# Changes to an antibody Fv directed at Centromere protein V

The Fv covers a patch of Centromere protein V from Thoracicalcarea made up of several strands, the loops beside them and part of a nearby helix. The surface mixes hydrophobic side chains with charged ones, including a group of loop aspartates. All structures and binding effects here are computed and would need experimental confirmation.

Target sequence: MRLRIVLRLDAEGKRKHKGGCDCGQVRYEVIAPTQVTAIECSCESCSKRQARYFPVPADQFRLVQGHGHLSTFGAGTARHSFCSTCGVQSFFIPAGGDNDVVGVMPHCLDPGTMKKVKTERRDASKSPPPSRAR

Starting Fv: VH: QVQLKQSGPGLVQPSQSLSITCTVSGFSLTSYRVHWVRQSPGKGLEWLGVIRVSGSTSYNTPFTSRLSINKDNSKSQVFFKMNSLQSNDTAIYYCARAPPGVFWSLDYWGQGTLVTVSA VL: DILLTQSPVILSVSPGERVSFSCRASQSVEESLHWYQQRTNGSPRLLIKYASILESGIPSRFSGSGSGTDFTLSINSVESEDIADYYCQQHDFSSSTFGAGTKLELK

The predicted pose of the binder on its target:
Amino acid sequence: MRLRIVLRLDAEGKRKHKGGCDCGQVRYEVIAPTQVTAIECSCESCSKRQARYFPVPADQFRLVQGHGHLSTFGAGTARHSFCSTCGVQSFFIPAGGDNDVVGVMPHCLDPGTMKKVKTERRDASKSPPPSRAR
Amino acid sequence: QVQLKQSGPGLVQPSQSLSITCTVSGFSLTSYRVHWVRQSPGKGLEWLGVIRVSGSTSYNTPFTSRLSINKDNSKSQVFFKMNSLQSNDTAIYYCARAPPGVFWSLDYWGQGTLVTVSA
Amino acid sequence: DILLTQSPVILSVSPGERVSFSCRASQSVEESLHWYQQRTNGSPRLLIKYASILESGIPSRFSGSGSGTDFTLSINSVESEDIADYYCQQHDFSSSTFGAGTKLELK
């Protein structure tokens, strides 16, 4: 990464984070702040997955390995992806028709780059968060 | 039926501007990104930029000062404008759709617009 | 920018033969490599995404393999309709580059 790019990311409070599934077959990179607010939805579907995620613009998320190792499940307009070997959902596409956003599970990030994760609980019976990814 | 239809061929004088309209059908600009790519004998296929669902844009570095992409979701149209054309900008210009989520693959392309910059 | 080098420049084959196209990246692109076909006077057509995933509607005689820096597109039995130029494409977070292409022709 060129020095100018590194200095710009530092000035914006951003880093490249790495993450993935448990078995290592699904790997990704994401450009995001080092402090994020994760969404925890209380709906039955999200509760069954213990879903807690933060949204990122899709072009700041890069699946680097494991495209052929994902099992998928549609729930409404959301698209869920799971490692076909270990079952871990390390990211997904949130509902709402905005396809420029990827939901990233902060607990699936490698340690060392994310400094703080705040959790904002949301009731699924209310309007979803703004779907626009900046 | 997914389709991207581009405005017709253009003859452009040096240092003038190029404008191309890409009209889409069979999908919504509120759900899919649209990229622009050109093809020339000298440089082959060259990625120019993208307009996101949100309307934000990113441009390939050599074009940042002279390229502008806009859209009108209600008209299903994407507008490509490039300023200060020179003879080496002669190429076929394409709009192309990227699937949602984590994909950067370009699954449907327009028919192309041949742009000739006169000497 | 990441350079993609396609080889050979031209492949000459007889119908029914197996053919392979090479794309080599100047640095690792992991699985972020796609293959396109372009027939004479046509637009590019997506064949293979993420190195090995066949796009819907593409004949099963097409396949892709590789990861990192070395990638291969294969046609296991060439048909006359496969005569075209073939391009690889890589992308990262906000940019993309294409190879110079390989032309497939009949002997």

Numbering is sequential along each chain. Fv residues are marked heavy or light, and each mutant is compared with the incumbent, the best design so far.

1. The mutant combines heavy R52T/light F93I. Heavy R52, in CDR-H2, forms a salt bridge with target D59, while light F93, in CDR-L3, lies against target E29, I31, Q60, F61 and R62. Relative to the incumbent, the pair is predicted to be highly detrimental to binding. No reliable bound structure emerges. Losing a broadly packed ring is a plausible cause, although its effect cannot be separated from that of removing the arginine. The starting design remains the incumbent.

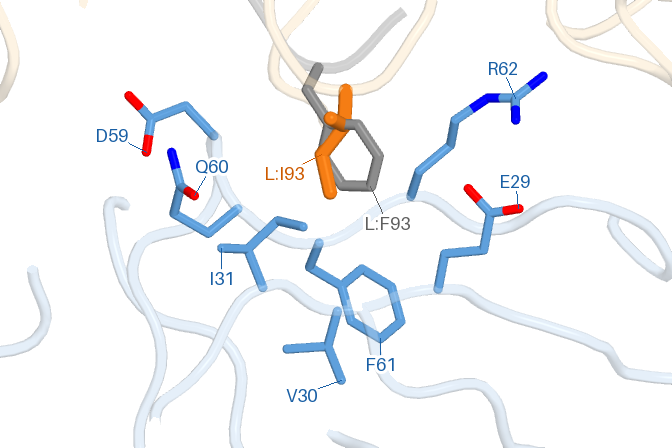
Light F93I is shown with the old side chain in gray, the new one in orange, and target residues including E29, I31, Q60, F61 and R62 in blue. Throughout, dashed lines are the polar contacts of just the one model drawn; the description keeps to bonds found in a majority of the models.

2. The changes are heavy S54A/light E31P. Heavy S54 only grazes target D100. Light E31, in CDR-L1, makes a backbone-to-backbone hydrogen bond with target V64, rests on Q65, and hydrogen-bonds to the backbone of G66 and H67 and to the H67 side chain. The computed binding outlook is strongly negative, and neither change is kept. The mutant cannot be placed on the target with confidence. Proline has neither a backbone NH nor a polar side chain, so it probably disrupts this network, though the alanine may also contribute.

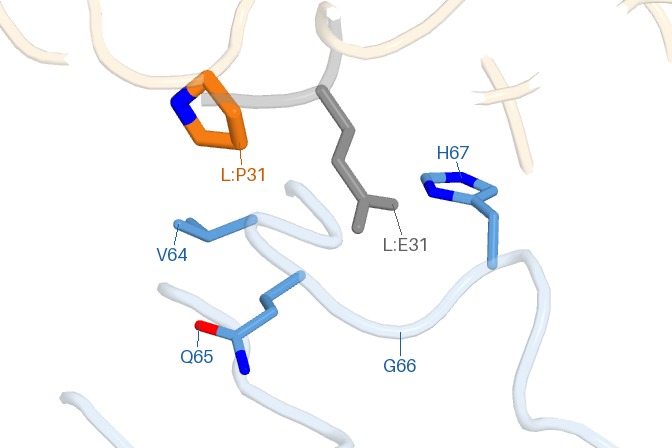
Light E31P is shown beside target V64, Q65, G66 and H67.

3. Light S94Y replaces a CDR-L3 serine that has no consistent contact with the target. Introduced into this Fv, it is a predicted improvement for binding, and the mutant becomes the incumbent. The tyrosine lies against I5 and R8 of the target helix, while a backbone hydrogen bond from heavy S31 to target N99 drops out. The gain probably arises because the ring reaches surface that serine is too short to cover.

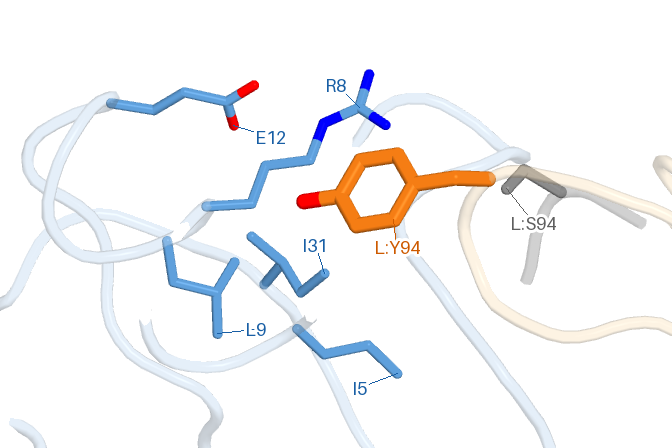
Light S94Y is shown with target I5, R8, L9, E12 and I31.

4. This mutant carries heavy G101L/light S32I. Heavy G101, in CDR-H3, makes marginal contact with target A58 and I93, and light S32 hydrogen-bonds to target R62. The pair is expected to leave the Fv binding more tightly, and both changes are carried forward. The leucine sits on target I93 and the isoleucine on target R62 and V64. Besides the serine's bond, the light chain gives up the V29 backbone hydrogen bond and E30 salt bridge to target R62, and the E31 bond to the target H67 backbone. Added hydrophobic packing appears to outweigh these losses, but neither change can be credited alone.

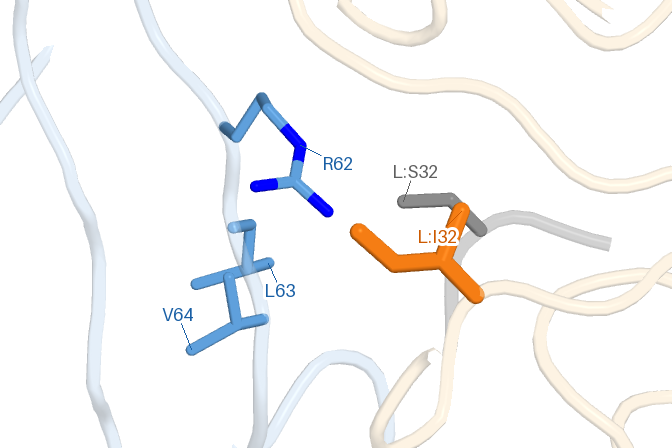
Light S32I is shown next to target R62, L63 and V64.

5. Heavy R52L/light D92E alters two charged residues. Heavy R52 pairs with target D59 and leans on D100, whereas light D92 just brushes target I5 and R62. Binding is predicted to be essentially unchanged, so the incumbent stays. The leucine retains only faint contact with the two aspartates, the glutamate grazes target R62, and heavy S54 gains a hydrogen bond to target D100. The arginine's salt bridge seems dispensable here, perhaps because the new bond compensates.

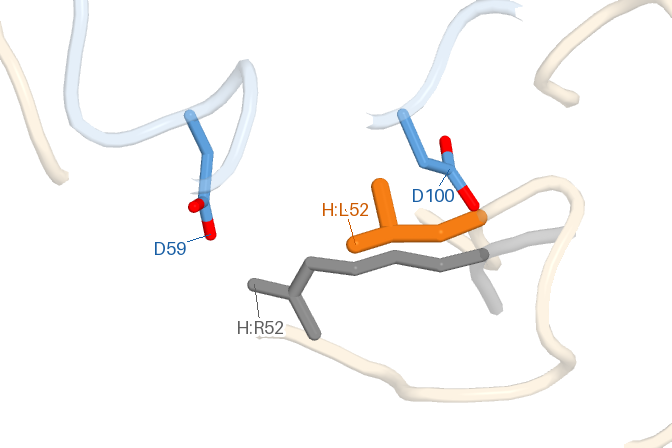
Heavy R52L is shown with target D59 and D100.

6. Light S95G removes a side chain that scarcely reaches target R4. Relative to the incumbent, the change is modelled as neutral for binding, and it is not adopted. Glycine makes no persistent contact, and the serine probably offers little to lose.

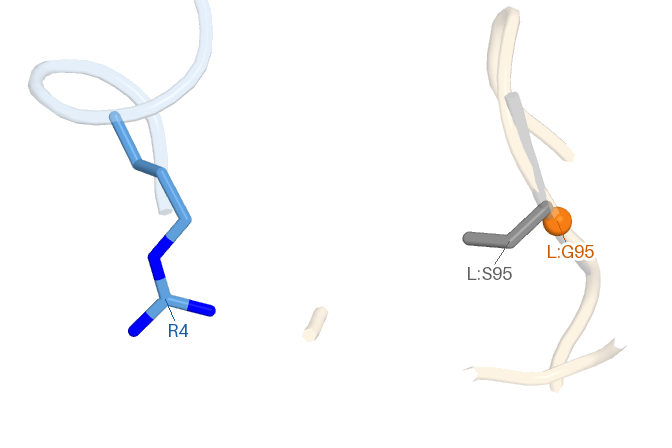
Light S95G is shown near target R4.

7. Heavy L101I exchanges the leucine resting on target I93 for its isomer. The predicted binding outlook is neutral, and leucine is retained. Isoleucine covers the same residue, which suggests that this hydrophobic contact tolerates either branching pattern.

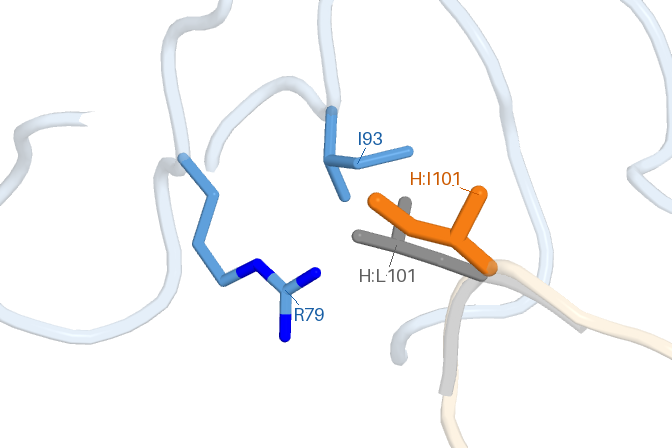
Heavy L101I is shown with target R79 and I93.

8. Heavy S31K changes a CDR-H1 serine whose backbone, in the incumbent, again hydrogen-bonds to target N99. In this Fv, lysine is computed to be a neutral change for binding, and the incumbent stands. The backbone bond persists and a salt bridge forms with target D98. An exposed ion pair may do little more than repay the cost of desolvating and ordering the lysine.

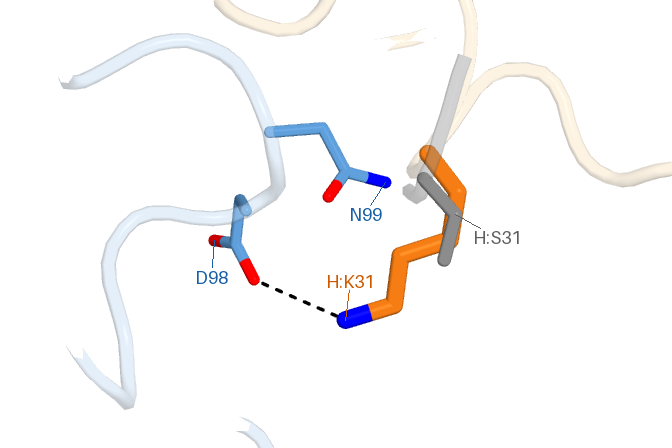
Heavy S31K is shown beside target D98 and N99.

9. Light F93W/S95I changes two CDR-L3 positions. The phenylalanine covers target E29, I31, Q60, F61 and R62, and the serine only skims target R4. The mutant is expected to bind about as tightly as the incumbent and is not carried forward. Tryptophan keeps the ring's partners and adds target V30 and D59, while isoleucine finds no steady partner. Heavy R33 trades a hydrogen bond to the target N99 backbone for a salt bridge with D59, and heavy F103 loses its packing against target D59. The site apparently accepts a larger aromatic ring, with no net gain in this pairing.

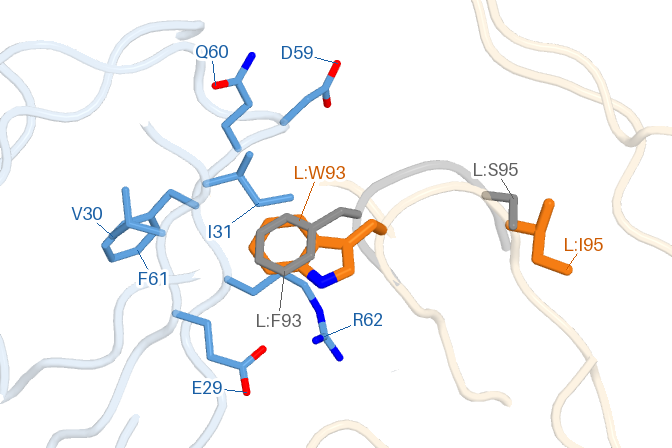
Light F93W/S95I is shown with target E29 to I31 and D59 to R62.

10. Light F93M alone replaces the ring lying on target E29, I31, Q60, F61 and R62. The change is predicted to weaken binding greatly, so phenylalanine stays. Methionine touches all the same residues and also target V30, so the list of partners does not explain the loss. Since tryptophan is tolerated, a flat, rigid ring may fit this surface in a way that a flexible chain cannot.

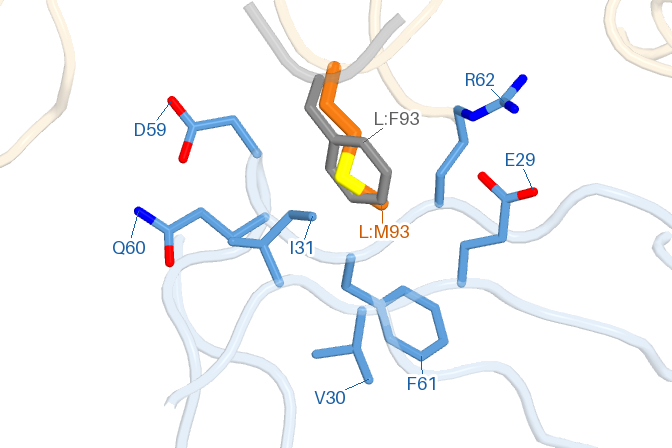
Light F93M is shown with target E29 to I31 and D59 to R62.

11. The changes are light I32L/D92K. Light I32 sits against target R62 and V64, and light D92 lightly contacts target I5 and R62. Compared with the incumbent, the pair is predicted to be very harmful to binding, and it is discarded. No dependable binding geometry is obtained. Lysine near target R62 could be repelled, or leucine could fit the strand poorly; the mutant does not distinguish these explanations.

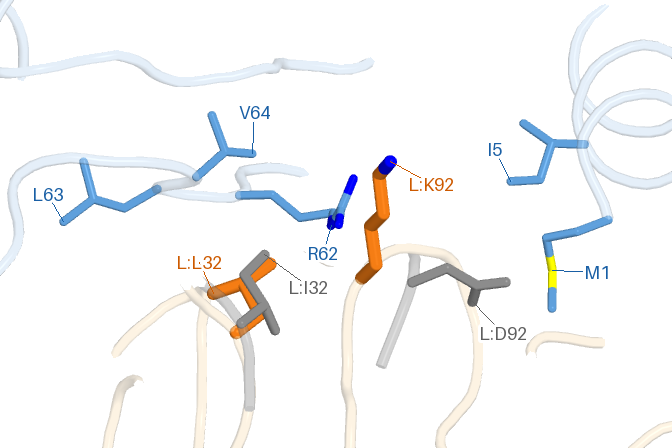
Light I32L/D92K is laid onto the earlier design's pose, beside target M1, I5, R62, L63 and V64.

12. This mutant carries heavy V53S/F103L. Heavy V53 rests on target D100 and hydrogen-bonds to it through its own backbone, while heavy F103 covers target A58 and D59. The computed outlook for binding is positive, and the mutant becomes the incumbent. Serine keeps the backbone bond, contacts target D98 and hydrogen-bonds to that residue's backbone. Leucine packs against target A58 only, and heavy R33 exchanges its bond to the target N99 backbone for a salt bridge with D59. A small polar residue plausibly suits the acidic loop, and the smaller leucine may free target D59, but the two contributions are not isolated.

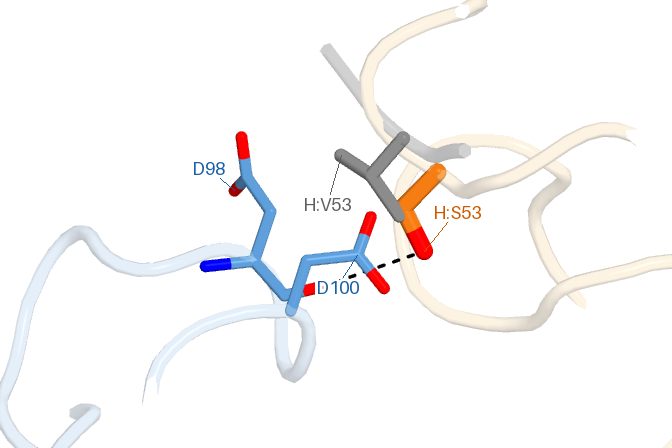
Heavy V53S is shown with target D98 and D100.

13. Light S95T adds a methyl group to a serine that now has no stable target contact. Introduced into the incumbent, it is a neutral change for predicted binding and is not kept. Threonine likewise fails to engage the target, consistent with a position at the edge of the interface.

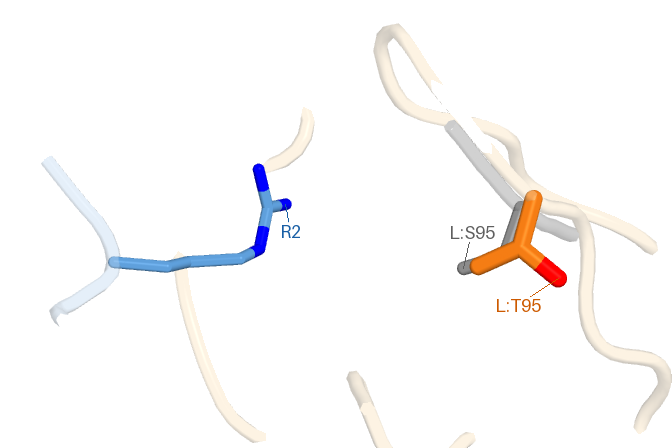
Light S95T is shown with target R2.

14. The changes are heavy S53T/light F93L. Heavy S53 contacts target D98 and hydrogen-bonds to its backbone and to D100, and light F93 lies across target E29, I31, Q60, F61 and R62. The pair is expected to leave the Fv binding far less tightly, and the incumbent is retained. Threonine hydrogen-bonds to both aspartates but loses the bond to the target D98 backbone. Leucine reaches only target I31, Q60 and R62, and heavy R33 loses its salt bridge with target D59. Given the methionine result, removal of the ring is the likelier cause, although threonine may share responsibility.

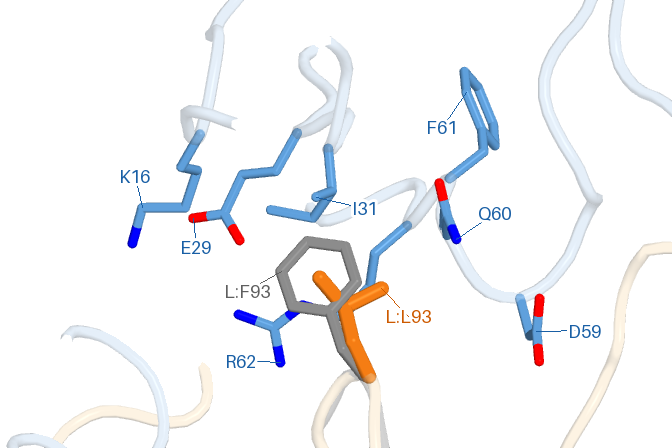
Light F93L is shown with target K16, E29, I31 and D59 to R62.

The best design overall is mutant 12, which carries heavy V53S/G101L/F103L and light S32I/S94Y. It is predicted to bind far better than the starting Fv, and its interface is modelled with confidence.

Final Fv: VH: QVQLKQSGPGLVQPSQSLSITCTVSGFSLTSYRVHWVRQSPGKGLEWLGVIRSSGSTSYNTPFTSRLSINKDNSKSQVFFKMNSLQSNDTAIYYCARAPPLVLWSLDYWGQGTLVTVSA VL: DILLTQSPVILSVSPGERVSFSCRASQSVEEILHWYQQRTNGSPRLLIKYASILESGIPSRFSGSGSGTDFTLSINSVESEDIADYYCQQHDFYSSTFGAGTKLELK

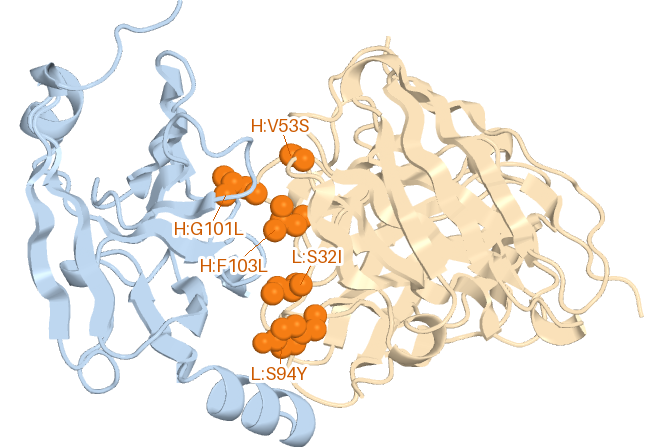
The whole final complex is shown with the target in pale blue, the Fv in pale orange and the side chains that differ from the start as orange spheres.

On the light chain, the predictions favor an aromatic ring at position 93, over target E29, I31 and Q60 to R62, and a tyrosine at 94 to reach helix residues I5 and R8. The favored design keeps light E31 hydrogen-bonded to target V64 and G66. Hydrophobic side chains at light 32 and heavy 101 are favored as a pair, the former covering target V64 and the latter F91 and I93. Leucine and isoleucine serve about equally at heavy 101.

At the acidic loops, the predictions favor serine at heavy 53 together with leucine at heavy 103, with heavy R33 bridging target D59 and D100. Lysine at heavy 31 and changes at light 95 bring no predicted benefit, and heavy R52 appears replaceable by leucine. The clearest thing to avoid is a non-aromatic side chain at light 93. Proline at light 31 and light I32L/D92K are also disfavored, though that evidence comes only from paired changes.